User: What surface does this 75-residue minibinder cover on its target, a BTB domain-containing protein from Pleosporales?

Target: MSPKSLKGSIDLSADDSSAVSALMQYCYQLDYTDHLVGLDDDAPQEITLRSHVDVFMLAERYGVSGLKKIALQKFEDFATMVLMVDGNEEQMRHAIRAMYSPSRRANVDDLRQVAVKLCANHVQAFIHDTGKTMALVYELMDEMPEFRAELFEEMASRWR

Starting binder: MSERLIELLKRIKELEIKYRGKIILDRARGNKYALQDENGNIYPLPDDLAEAIREYWRALKEARREEERRERRRR

Backbone model:
């Protein structure tokens, strides 16, 4: 039966419907479908890196640690794919904006650390590259002081 | 260690240059990696390039597991 707390009902009406769907899947299956490998009979769905951020934040707000870990793993995998190529900057931009947004309703330190470390790998490998991935990183640093500070701290730690 | 990750990223770039193409995400195949040549034709990844990408992913996962182990031992 439901493992509900003594707090009564949970109101999900203010939460993202895609993330709520992932929470429901997790409650029955202990996983959720990200459709990146979905050549099953379903119509193709737009999968975004932001979707995994939204699931992570929902899981953090409601204390669903298993779902939070799964969303973090899926975020890292998809972000790794996105950063490998030029031309998918919008995916990363939307995801990073979400985790640095002042209006977020969750602790996203784990997400930020993964994103920062992935970006730092590319900065260190390709700092002299004029490709779109480096341009994206510079744009995000200009836009978000917290991202800039955290990326700088990560790069500085690598100097030691 | 970040040096291994950096070396693998640079090797992937070198292989991209070798094949005179760019790695892209092929949306028609569920965002799987593919190689796009100068004329826009899309081909499956050559075996050495695919292996280099898999090595990078493997190294990333191992680096995260190592960090998790270090955090547990700090107690």
């Amino acid at each position: 039966m439901s493992p509900k707390s003594l707090k009564g009902s949970i109101d999900l009406s203010a939460d993202d419907s895609s993330a709520v769907s992932a929470l429901m899947q997790y409650c029955y299956q202990l996983d959720y479908t990200d459709h990146l490998v979905g050549l099953d009979d379903d119509a193709p769905q737009e999968i975004t890196l932001r979707s995994h951020v939204d699931v992570f934040m929902l899981a953090e707000r409601y204390g669903v640690s298993g779902l939070k870990k799964i969303a973090l793993q899926k975020f890292e995998d998809f972000a790794t794919m996105v950063l490998m190529v030029d031309g998918n900057e919008e995916q990363m931009r939307h995801a990073i904006r979400a985790m640095y947004s002042p209006s977020r309703r969750a602790n996203v330190d784990d997400l930020r650390q993964v994103a920062v470390k992935l970006c730092a790998n590319h900065v260190q490998a390709f700092i002299h590259d004029t490709g779109k991935t480096m341009a994206l990183v510079y744009e995000l640093m200009d836009e978000m002081p917290e991202f800039r500070a955290e990326l700088f701290e990560e790069m500085a730690s690598r100097w030691r | 260690m970040s040096e291994r990750l950096i070396e693998l990223l640079k090797r992937i770039k070198e292989l991209e240059i070798k094949y005179r193409g760019k790695i892209i995400l092929d949306r028609a195949r569920g965002n799987k990696y593919a190689l796009q040549d100068e004329n826009g034709n899309i081909y499956p990844l050559p075996d050495d390039l695919a292996e280099a990408i898999r090595e990078y992913w493997r190294a990333l996962k191992e680096a995260r597991r190592e960090e998790e182990r270090r955090e547990r031992r700090r107690r």

Expert: It covers a mostly helical surface. The target's Met81, Met84 and Val85 form a hydrophobic patch, flanked by Ala125 and Phe126 and by the acidic Glu76 and Asp77. The binder meets it with two helices and two strands. All structures and binding effects here are computed, not measured.

User: Is the Ile6Tyr variant a stronger binder than the starting design?

Expert: No, it is predicted to be weaker. Ile6, in the binder's first helix, rests against the target's Asn121, Gln124 and Ala125. The tyrosine design cannot be placed reliably, so its contacts are unknown, though the ring may be too bulky here. The start remains the running best.

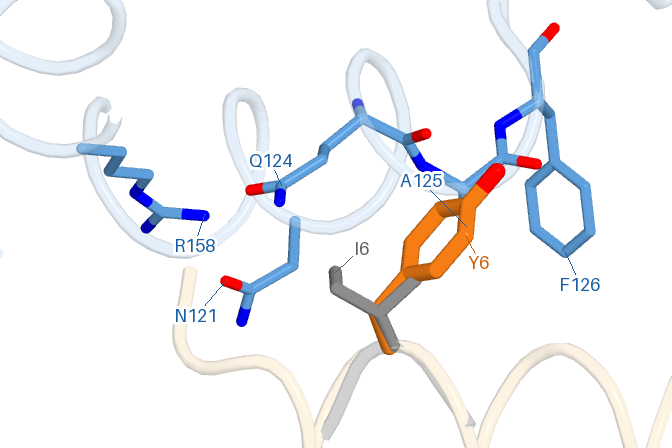
Ile6Tyr laid onto the earlier design's pose, with the old side chain gray, the new one orange, and target residues including Asn121, Gln124 and Ala125 blue. Only one of the repeated predictions is pictured each time, with dashes for its possible hydrogen bonds; the text follows the consensus of the predictions, so the two can differ.

User: What's the binding verdict on Asn31Trp?

Expert: Indifferent: no real change is predicted. Asn31, on the binder's second strand, only grazes the target's Met81, while tryptophan reaches the target's Ile47 and Phe78. The contacts don't explain why this added hydrophobic surface brings no gain. Asn31 stays.

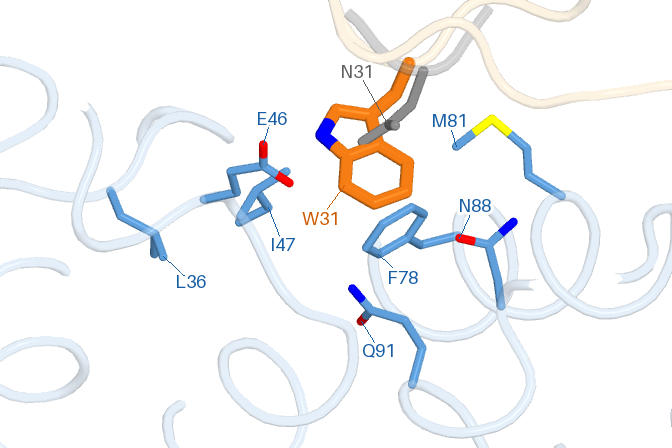
Asn31Trp with the target's Ile47, Phe78 and Met81.

User: Does Leu60Gln help or hurt?

Expert: It helps predicted binding greatly, and this design becomes the running best. In the binder's second helix, leucine touches the target's Thr80 and Leu118, whereas glutamine touches Glu76 and Leu118. A polar amide probably suits this acidic edge better.

Contacts also shift elsewhere. The binder's Ile23 gains a backbone-to-backbone hydrogen bond with the target's Asp86, binder Lys22 meets that same aspartate, and binder Ile53 meets target Met81. The binder's Leu25 and Tyr33 lose some hydrophobic contact.

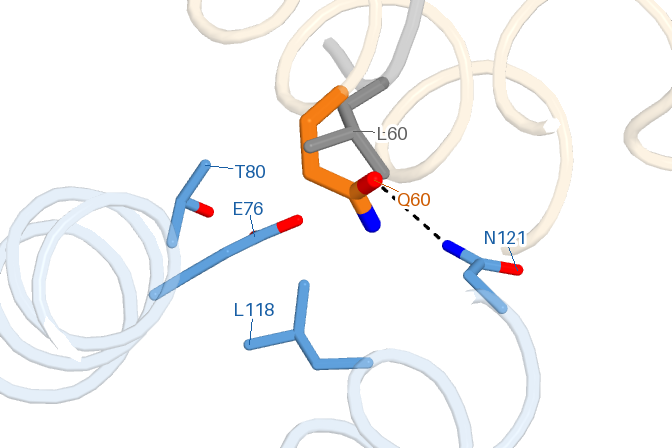
Leu60Gln with the target's Glu76, Thr80 and Leu118.

User: Rate Gln36Arg: helps, hurts, or neutral?

Expert: Helps, according to the prediction. Gln36, on the binder's second strand, has no lasting contact with the target, but arginine forms a salt bridge with the target's Asp86. That charge pairing seems to outweigh the loss of a bridge between binder Lys61 and target Asp77. Arg36 joins Gln60 in the running best.

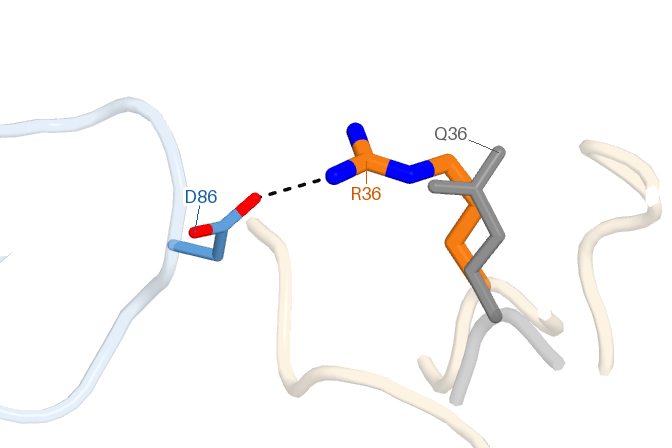
Gln36Arg with the target's Asp86.

User: If Ile6Glu were adopted, would it be worth keeping for binding purposes?

Expert: No, predicted binding declines sharply. The binder's Ile6 lies against the target's Gln124 and Ala125, and the glutamate design has no dependable bound arrangement. A plausible reason is the cost of pulling a charge out of water into a spot that suits a hydrocarbon.

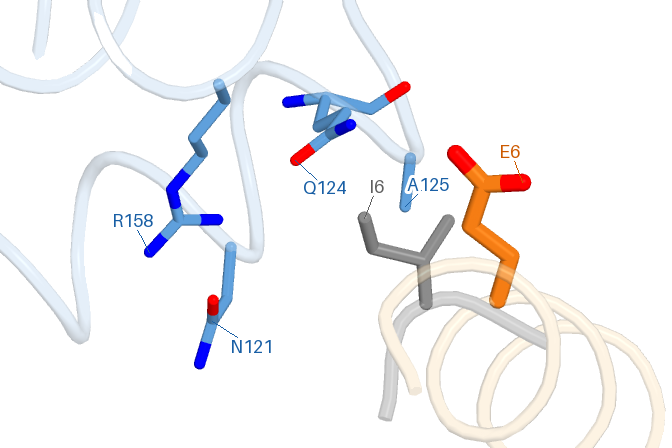
Ile6Glu with the target's Asn121, Gln124, Ala125 and Arg158.

User: Is the Ile6Met variant a stronger binder than the running best?

Expert: No, it is modelled as weaker. Methionine keeps the target's Gln124 but trades Ala125 for Asn121. Among other shifts, binder Lys22 gains a salt bridge to target Asp129, and binder Ile53 leaves target Met84. With tyrosine and glutamate also losing, the site appears to prefer isoleucine's compact, branched shape as well as its hydrophobicity.

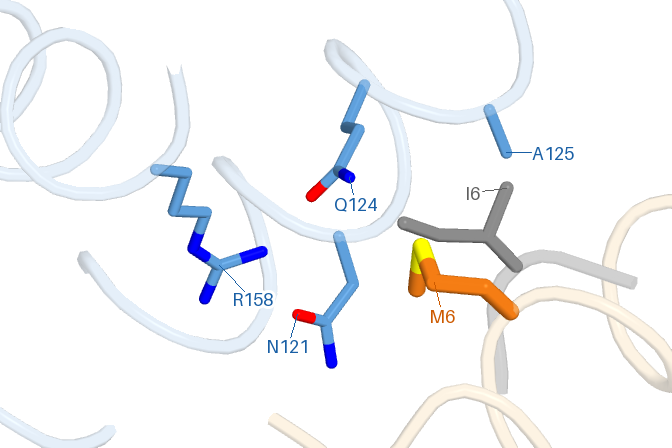
Ile6Met with the target's Asn121, Gln124 and Ala125.

User: What's the binding verdict on Ser2Glu?

Expert: Indifferent: computed binding is about the same. Ser2, at the start of the binder's first helix, skims the target's Asn121 and Arg158. Glutamate lies against Arg158 but also approaches the target's Glu154, so attraction and repulsion may cancel. Ser2 stays.

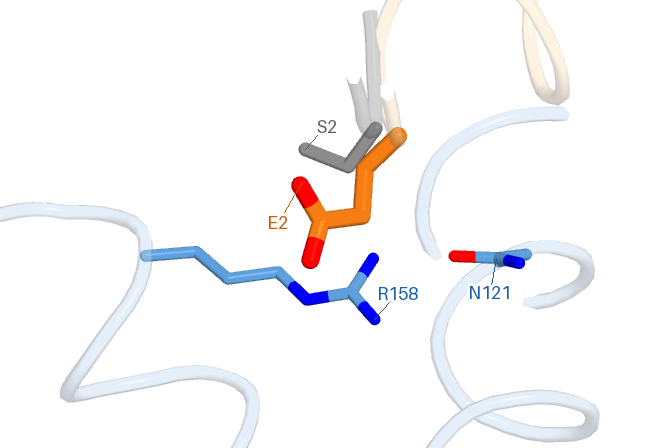
Ser2Glu with the target's Asn121 and Arg158.

User: Does Leu5Met help or hurt?

Expert: Neither, in the prediction. At this position in the binder's first helix, both side chains only brush the target's Asn121. Exchanging similar hydrophobic residues at the margin probably matters little, and the replacement is not carried forward.

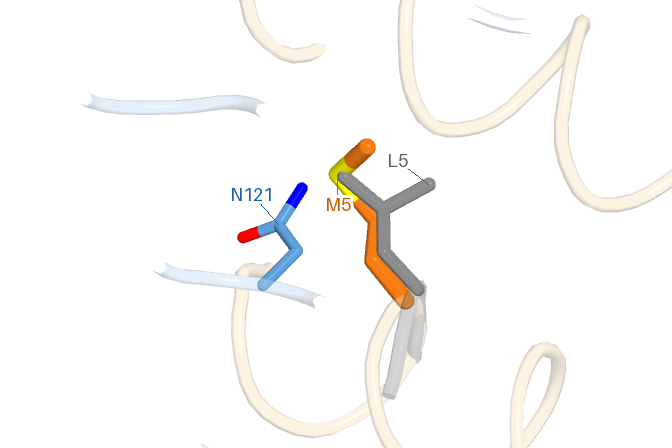
Leu5Met with the target's Asn121.

User: Rate Gln60Leu: helps, hurts, or neutral?

Expert: Hurts, with a large predicted loss. In the running best, the binder's Gln60 hydrogen-bonds to the target's Glu76. Leucine returns to the target's Thr80 and Leu118 but cannot make that bond, and binder Arg64 loses its close fit against Glu76. This reversal supports the inference that the position needs a polar group, so Gln60 stays.

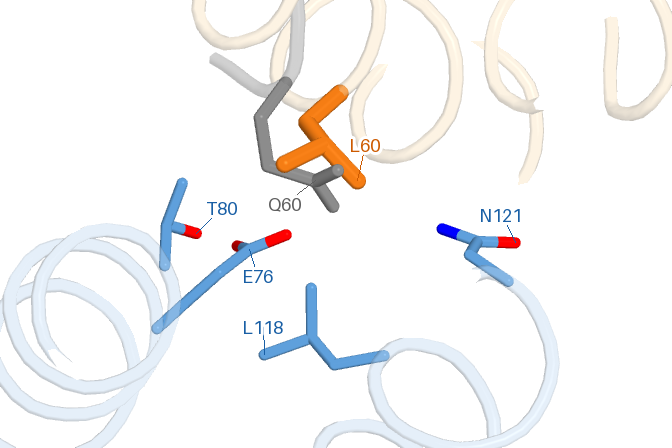
Gln60Leu with the target's Glu76, Thr80 and Leu118.

User: Would Lys32Tyr be worth keeping for binding purposes?

Expert: Not especially; predicted binding barely changes. Lys32, on the binder's second strand, makes only glancing contact with the target's Leu39, and tyrosine finds no consistent partner. Little seems to be lost or gained, and lysine remains.

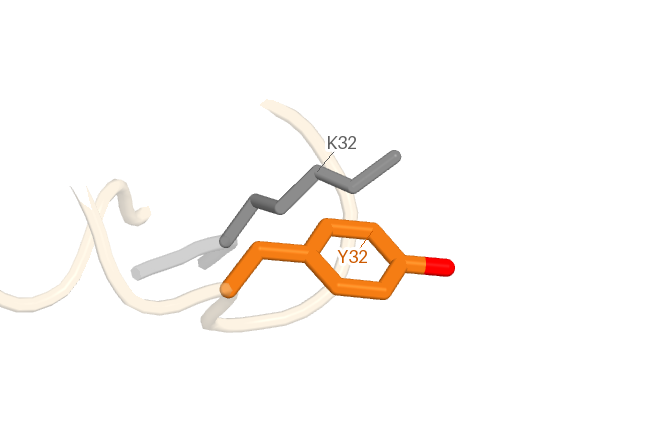
Lys32Tyr with the old binder laid onto the new pose and no target residue near enough to draw.

User: Is the Leu25His variant a stronger binder than the running best?

Expert: No, it is predicted to be equivalent. Leu25, on the binder's first strand, sits at the fringe of the target's Val85 and Asn88. Histidine settles against Val85 and hydrogen-bonds to Asn88, while binder Lys32 reaches target Asp42. The new bond may only repay the cost of displacing water. Leu25 stays.

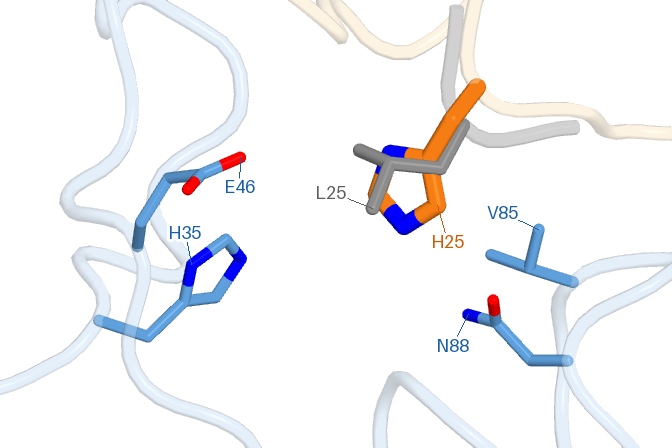
Leu25His with the target's Val85 and Asn88.

User: What's the binding verdict on Leu9Trp?

Expert: Unfavorable: much weaker binding is expected. Leu9, in the binder's first helix, nestles among the target's Asn121, His122, Ala125 and Phe126. No trustworthy placement emerges for the tryptophan design. Its double ring probably overfills a space that leucine fits, so Leu9 is retained.

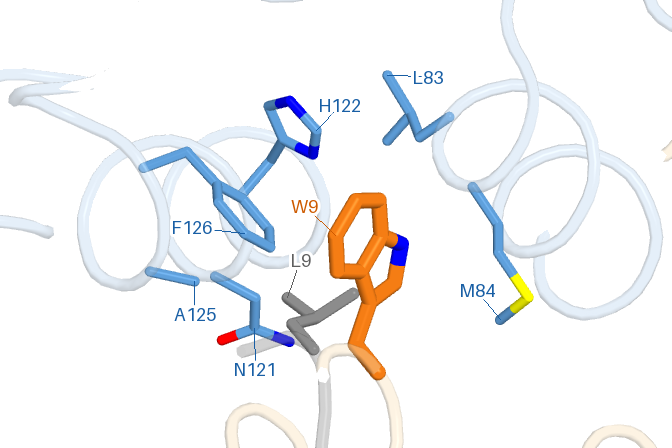
Leu9Trp with the target's Asn121, His122, Ala125 and Phe126.

User: Does Ile12Trp help or hurt?

Expert: It hurts predicted binding. Ile12, in the binder's first helix, touches the target's Met84, and tryptophan spreads across Thr80 and Met81 as well. However, the target's Asp86 loses its contact with binder Lys22, its backbone bond with Ile23 and its salt bridge with Arg36. The larger ring may lever the binder's strands off that loop, so more local contact need not mean a better interface. Ile12 stays.

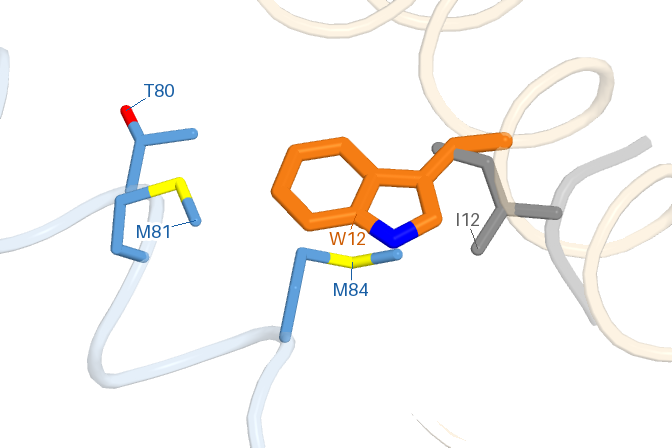
Ile12Trp with the target's Thr80, Met81 and Met84.

User: Rate Tyr33Leu: helps, hurts, or neutral?

Expert: Helps, with stronger binding predicted. On the binder's second strand, tyrosine lies against the target's Met81 and Val85. Leucine keeps Met81 and exchanges Val85 for the target's Leu39 and Met84. A smaller, wholly nonpolar side chain probably fits better among these greasy residues. Leu33 joins Arg36 and Gln60 in the running best.

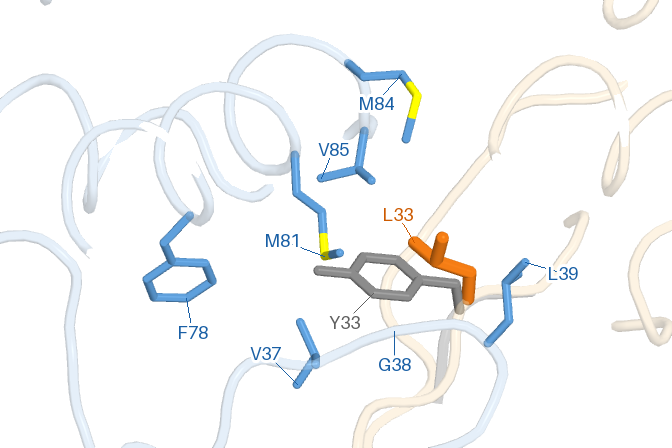
Tyr33Leu with the target's Leu39, Met81, Met84 and Val85.

User: If Lys32Arg were adopted, would it be worth keeping?

Expert: Not especially; computed binding hardly moves. The binder's Lys32 now touches the target's Asp41 and forms a salt bridge with Asp42. Arginine keeps the charge but holds neither contact, which suggests that this pairing with a target loop contributes little. Lys32 stays.

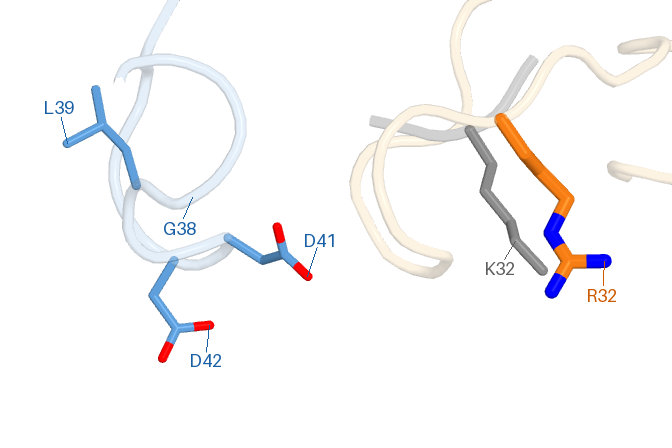
Lys32Arg with the target's Leu39, Asp41 and Asp42.

User: Is the Lys10Leu variant a stronger binder than the running best?

Expert: No, the two are modelled as equivalent. Lys10, in the binder's first helix, leans on the target's Ala125, and leucine adds the neighboring Phe126. Lysine's hydrocarbon stem may already supply most of the useful contact, and it stays.

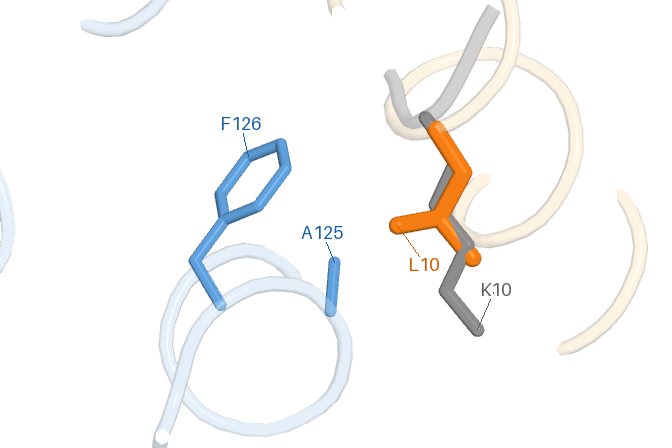
Lys10Leu with the target's Ala125 and Phe126.

User: What's the binding verdict on Arg64Glu?

Expert: Unfavorable: weaker binding is predicted. Arg64, in the binder's second helix, lies along the target's Gln73 and Glu76 and forms salt bridges with Glu76 and Asp77. Glutamate still touches Glu76 but puts a negative charge beside both acids, probably turning attraction into repulsion. Arg64 is retained.

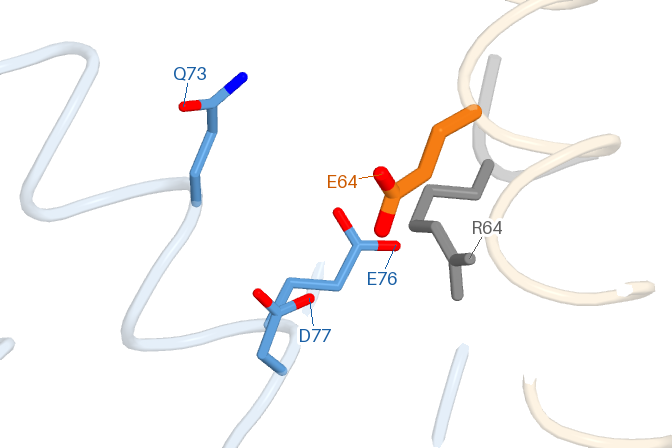
Arg64Glu with the target's Gln73, Glu76 and Asp77.

User: Which design is best overall?

Expert: The one carrying Gln36Arg + Leu60Gln + Tyr33Leu. It is predicted to bind far better than the start, and its interface is modelled with confidence.

Its sequence: MSERLIELLKRIKELEIKYRGKIILDRARGNKLALRDENGNIYPLPDDLAEAIREYWRAQKEARREEERRERRRR

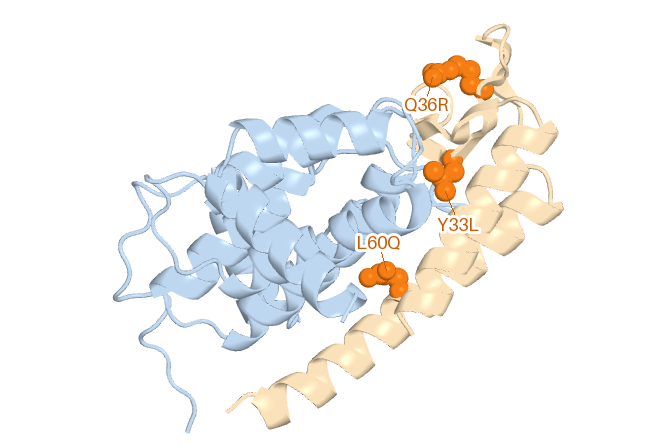
The whole final complex, with the target pale blue, the binder pale orange and the side chains that differ from the start as orange spheres.

User: What does this target want from a binder?

Expert: The predictions favor moderately sized hydrophobic side chains on the nonpolar surface. The binder's Ile6 and Leu9 cover the region around target Ala125, while its Ile12 and Leu33 cover the patch around target Met84. The binder's Tyr56 and Trp57 also contact target Thr80 and Met81, though no replacement tests them.

Around that surface, they favor polar or positive partners for the target's acids: binder Gln60 for Glu76, binder Arg64 for Glu76 and Asp77, and binder Arg36 for Asp86, alongside the backbone bond from binder Ile23.

The replacements tried at binder positions 2, 5, 10, 25, 31 and 32 make little predicted difference, even when they add contacts. The predictions argue against tyrosine, glutamate or methionine at position 6, tryptophan at 9 or 12, leucine at 60, and a negative charge at 64.